Design review of a minibinder against a polyketide cyclase

The target was a polyketide cyclase from Pseudomonadota, or possibly one domain of it. Its site combined largely hydrophobic strands, several loops and a helix bearing polar and acidic side chains.

Target sequence: MEHVRHISVFIARASDDVYEFAADPRNLPLWAAGLARSEVRQQGGAWIADAPFGQVTIRFAARNALGVLDHEVELASGLTVHNPMRVMPYGEGSEFVFSLFRQPGMTDEQFEADALAVEADLQRLKSLLGTATG

Starting 64-residue binder: MSERKKELLEKAKKIQIENGGSDFWLLYLMFIEMVDAEDDEEVEKAYEILKKVSEEKKEEKKRQ

The two are predicted to dock like this:
């Protein structure tokens, strides 16, 4: 049983630029399709989005020089999903990694569906941030 | 757990598989919490919302 999949994409953009874009929770709806339906807004020092069944809170790791973009999404119930995410320089561009951990009770089919959607999100991020060639 | 709730849970799982991603996983978790906390009528309403979100996402993909 696969318990983790590291899903990555190369982005033709300097890692500092990628970090600044991805570290801003307001940019999540631009590439992470799940949050594209709701504006991410700041309220009382927290980042908030409205989901169909209630409000969610989004918290990123403190700003850092290590490319750490780990974030948590907390449901109104207090249940929390942790999303490890990193950006690293590679050549003139960046490797961007999302580590997808199997959650308790997740079937192989559910995990694979999650992984495919993460791949699509990372390709969208790559498309948004890649250096224009034309 | 009622038979209707079991049926709706299986349908919600299929919606999550069809869409994937952390957003639909979160929606699935929220739906499970409602199944545990609410009666069949409220769970049915929640399922219709989940189905509508899935349908809207499919329509967005068609426009792209």

All structures and binding effects described here were computed, and none was measured experimentally.

The first candidate changed the binder's Q to N at position 16, D to Q at 23 and L to E at 29. Q16, in helix 1, had hydrogen-bonded to target Q110, while D23 and L29, in helix 2, had rested against target G34 and L79. The variant was predicted to associate far less readily than the starting design. No reliable pose emerged, though a charge beside target L79 may have been costly.

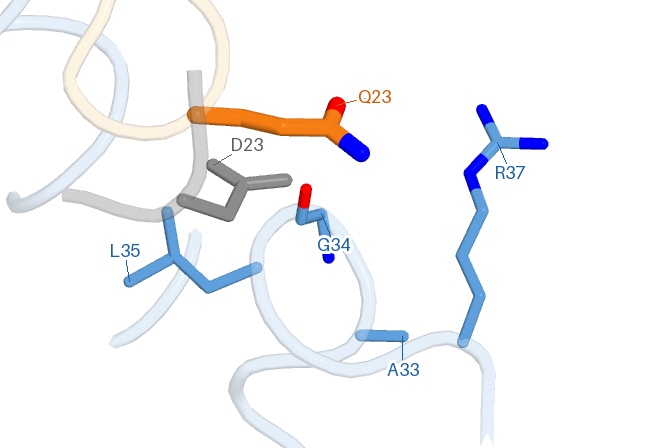
D to Q at position 23 near target A33, G34, L35 and R37, with the old side chain gray, the new orange and the target blue. Throughout, dashed lines are the polar contacts of just the one model drawn; the text counts only contacts that most of the models share.

Next came G to M at position 20 and L to A at 26. The loop glycine had grazed target A113, D114 and A117, and the leucine had covered target V73, L75 and V81. The edits greatly weakened the modelled interaction and left the pose uncertain. Crowding at the loop or lost hydrophobic contact could have been responsible.

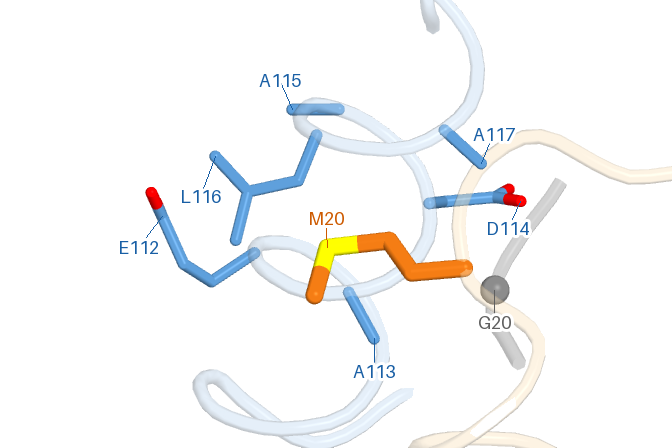
G to M at position 20, overlaid on the earlier pose beside target E112 to A117.

Another candidate changed M to I at position 34, where the helix 2 methionine had touched target F53. Its estimated affinity was far below the starting design's. Without a dependable pose, the cause was unclear.

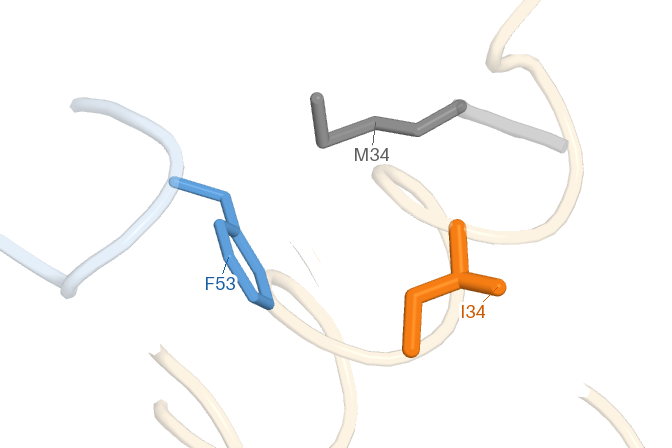
M to I at position 34, overlaid on the earlier pose beside target F53.

K to R at position 13, S to V at 22 and L to V at 26 came together. K13 had lain against target Q110, S22 had skimmed target D114, and L26 had sat on the target's strands. According to the prediction, this variant bound far better, and it became the best design so far. R13 formed a salt bridge with target E109, V22 reached target F98, and V26 retained target V73 and L75. Binder M30 also gained target G54 and V56. Helix 2 probably fitted the hydrophobic surface more closely, though no single edit could be credited.

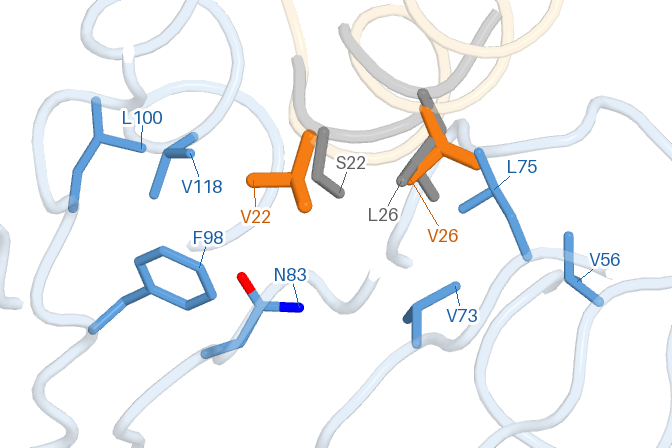
L to V at position 26 and S to V at 22, with target V73, L75 and F98.

That design then received L to D at position 29, M to Q at 30 and V to A at 53. L29 had met target L79, M30 had nestled among target A51, F53, G54, V56 and L75, and V53, in helix 3, had brushed target P52. The variant was expected to fall far short of it. D29 scarcely reached target L79, and Q30 kept only target F53 and L75, suggesting that polar groups suited this patch poorly.

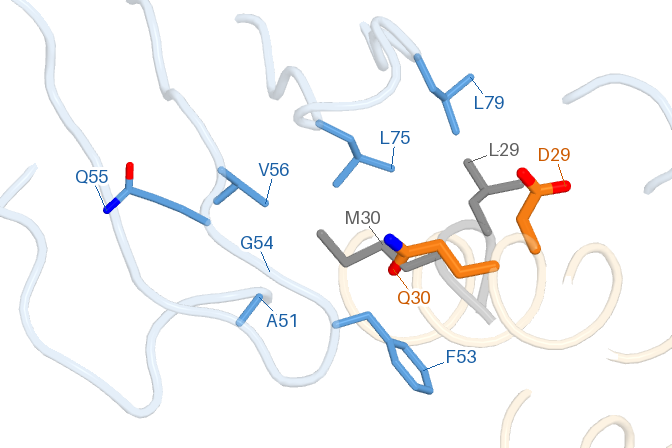
M to Q at position 30 and L to D at 29, with target F53, V56, L75 and L79.

D to S at position 23 was paired with D to E at 36. D23 had touched target G34 and L35, bonding to the latter's backbone, while D36 had no lasting contact. The pair raised predicted affinity, and both were carried forward. S23 kept those neighbours and hydrogen-bonded to the backbone of target A33, while E36 stayed clear. A small hydroxyl plausibly fitted this loop better than a carboxylate, although the edits were never separated.

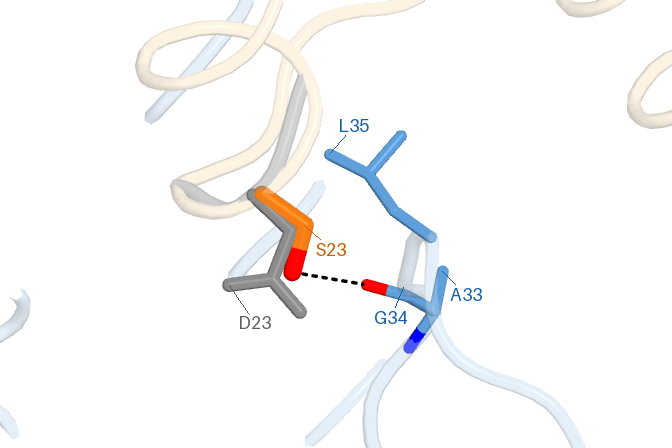
D to S at position 23, with target A33, G34 and L35.

Q to H at position 16 replaced a residue that by then hydrogen-bonded to target Q110 and D114. The variant was predicted to associate more readily and became the best design so far. Histidine kept both partners, so the contacts did not explain the gain. Its rigid ring may have held the bonding geometry better.

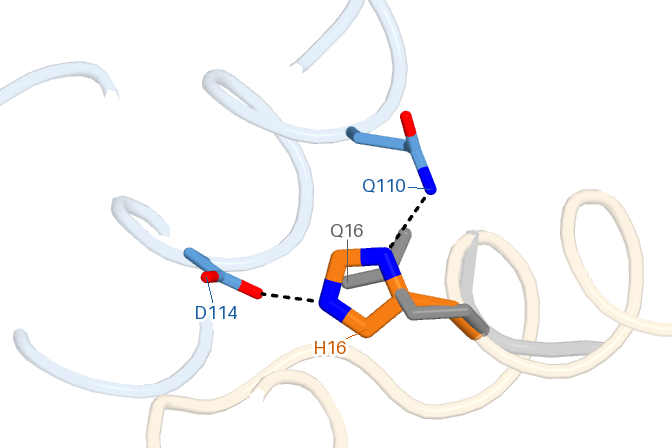
Q to H at position 16, with target Q110 and D114.

The next edits were D to P at position 39, a loop residue off the interface, and K to M at 57, in helix 3, where lysine had hydrogen-bonded to the backbone of target G34. They sharply weakened the computed interaction. Methionine could not donate that bond and only grazed target G34, and proline may have strained the binder's loop.

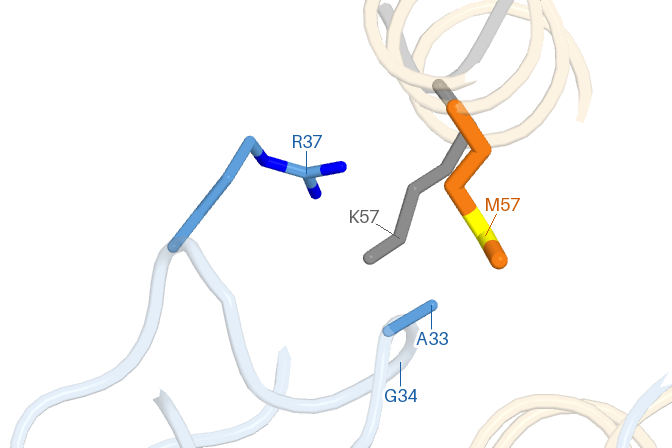
K to M at position 57, with target A33, G34 and R37.

K to M at position 57 was also combined with K to R at 61, which had no steady target partner. Estimated affinity was lower than for the best design so far. M57 lay against target G34 and R61 brushed target A33. The pose shifted, separating binder G21 from target D114 and binder V22 from target F98, and breaking the bond from S23 to target A33. Losing the lysine's anchor may have allowed this.

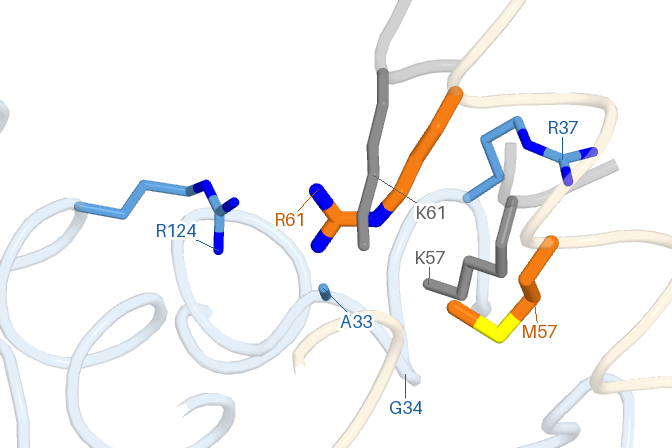
K to M at position 57 and K to R at 61, with target A33, G34, R37 and R124.

M to I at position 34 was retried, with the methionine now lacking steady target contact. The prediction was for much worse binding. Isoleucine made no lasting contact either, yet the binder moved and lost the same G21, V22 and S23 interactions. Its branched side chain may have disturbed helix 2 or the binder's own packing.

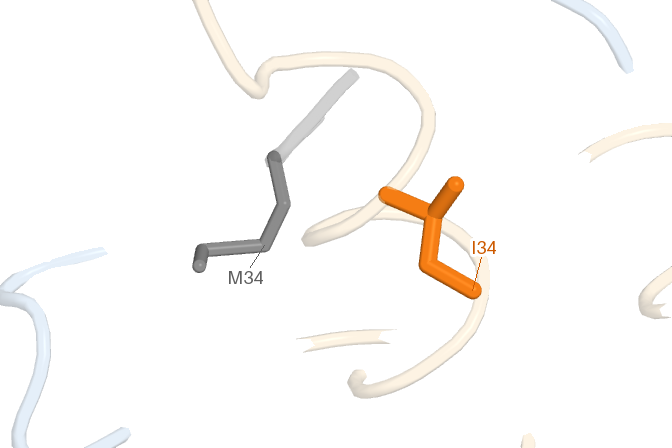
M to I at position 34, with the old binder overlaid on the new pose.

M to I at position 34 then came with S to A at 54, a helix 3 residue also off the interface. The variant was expected to fall far short of the best design so far. The pose shifted with the same losses, so alanine evidently offered no rescue.

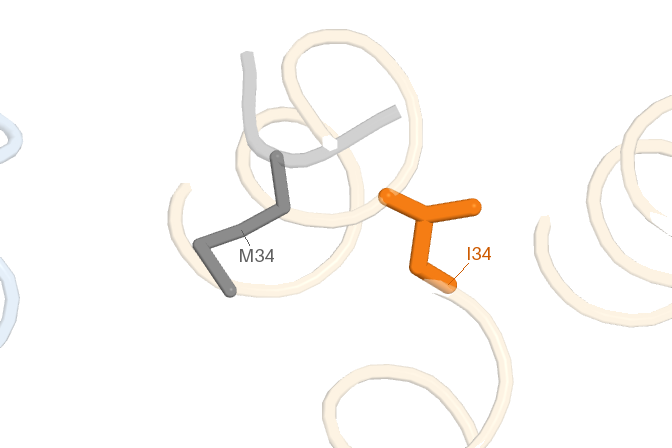
M to I at position 34 in this candidate, with the old binder overlaid on the new pose.

K to M at position 57 was tried alone, replacing the lysine bonded to target G34. It lowered predicted affinity. M57 merely skimmed target A33 and G34, and the pose slid with those same losses, supporting the idea that lysine helped position the binder.

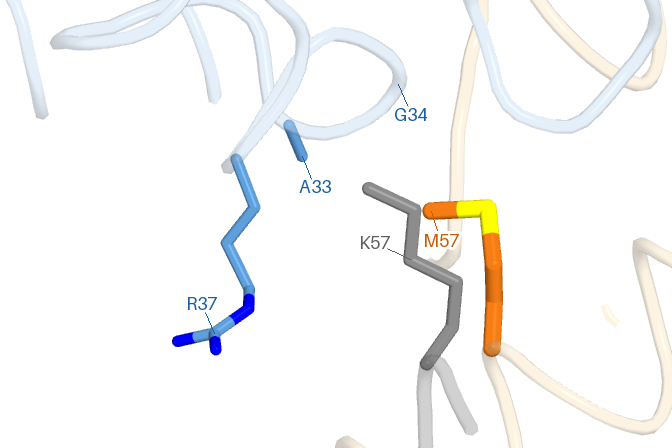
K to M at position 57, beside target A33, G34 and R37.

Another candidate joined K to M at position 57 with I to V at 32 and E to K at 55, two positions without steady target contact. It was predicted to associate far less readily. V32 reached target L79 and Q103, but M57 left the interface and S23 lost its bond to target A33. The loosened hold on that loop probably outweighed the new packing.

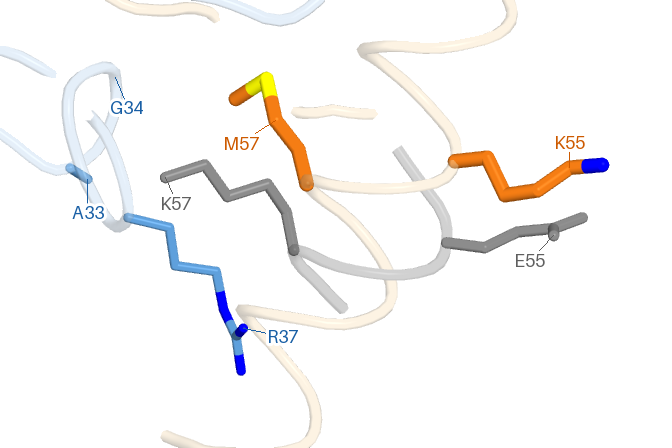
K to M at position 57 and E to K at 55, with target A33, G34 and R37.

Y to F at position 28, where tyrosine had brushed target Q110, was paired with S to A at the noncontacting position 54. The modelled interaction weakened greatly. F28 settled against target V81, Q103, M106 and D114, while S23 lost target A33 and L35, and V26 lost target V73. Either edit might have unseated helix 2.

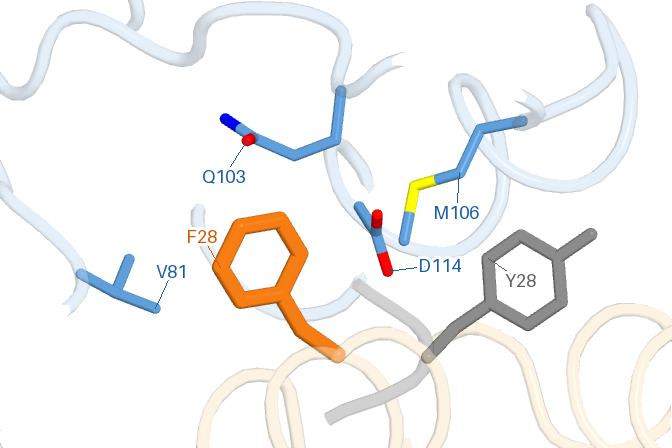
Y to F at position 28 near target V81, Q103, M106 and D114, with the old binder overlaid on the new pose.

Y to F at position 28 was next paired with N to V at 19, which had grazed target A117. Estimated affinity was close to that of the best design so far, and neither edit was kept. F28 only skimmed target Q110, and V19 made no steady contact. This cast suspicion on binder A54 in the previous candidate, without isolating it.

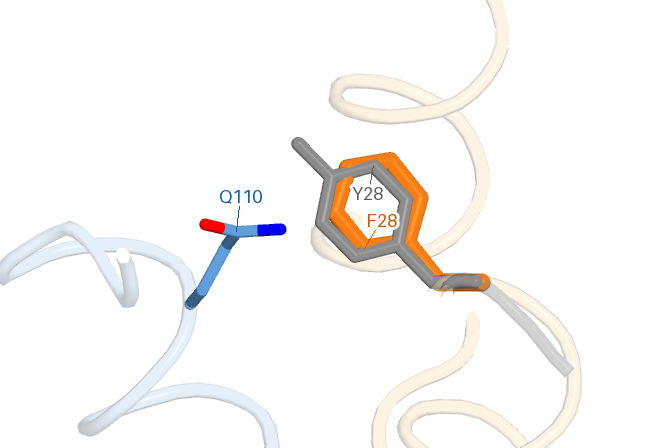
Y to F at position 28, with target Q110.

W to Y at position 25 altered the ring lying against target Q103 and M106. The variant was predicted to bind about equally well, and tryptophan stayed. Tyrosine held both contacts, suggesting that either aromatic ring sufficed.

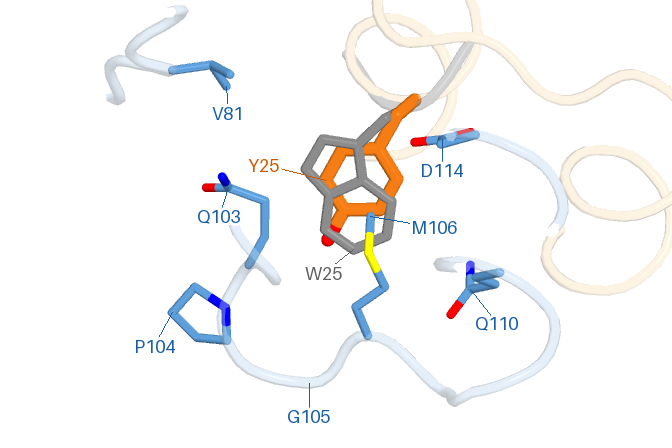
W to Y at position 25, with target Q103, M106 and their neighbours.

D to P at position 39, K to M at 57 and K to R at 61 were combined. Of the old residues, only K57 had engaged the target, at G34. Expected binding fell far below the best design so far. M57 touched target G34 without bonding. The loss had been smaller without proline, pointing to an indirect cost in the binder's loop.

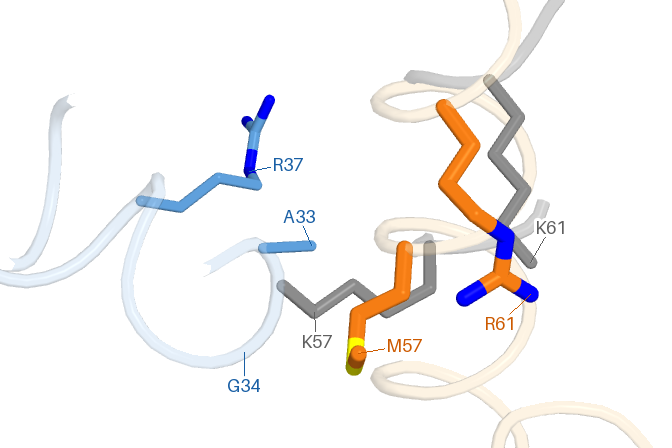
K to M at position 57 and K to R at 61, with target A33, G34 and R37.

S to K at position 23 came with F to I at 31. Serine had bonded to target A33, and phenylalanine had rested on target F53. The edits lowered predicted affinity steeply. In a shifted pose, K23 touched target A33 and bonded through its backbone to target G34, while I31 met target M106. Added bulk at the loop or the lost aromatic pairing could have displaced the binder.

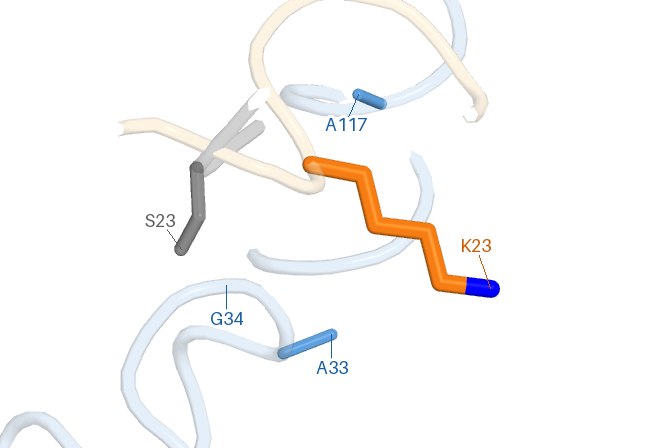
S to K at position 23 near target A33, G34 and A117, with the old binder overlaid on the new pose.

The best design overall carried R13, H16, V22, S23, V26 and E36. Its interface was confidently modelled, and its predicted binding was far better than the starting design's.

Final sequence: MSERKKELLEKARKIHIENGGVSFWVLYLMFIEMVEAEDDEEVEKAYEILKKVSEEKKEEKKRQ

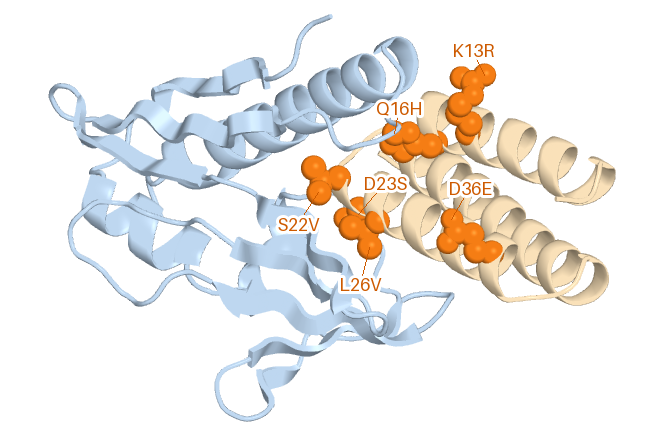
The final complex, with the target pale blue, the binder pale orange and the changed side chains as orange spheres.

The predictions favored a hydrophobic face on binder helix 2: compact valines at 22 and 26 against target F98, V73 and L75, leucine at 29 against target L79, and L27, M30 and F31 around target F53. Position 25 accepted tryptophan or tyrosine. Around this core they favored hydrogen bonds, from H16 to target Q110 and D114, from the G21 backbone to target D114, and from a small S23 and a long K57 to the backbone of target A33 and G34. They disfavored methionine at 57, isoleucine at 34 and probably proline at 39, even though the last two lay off the final interface. Combinations with acidic residues at 29, glutamine at 30, alanine at 26 or lysine at 23 were also predicted to fare badly.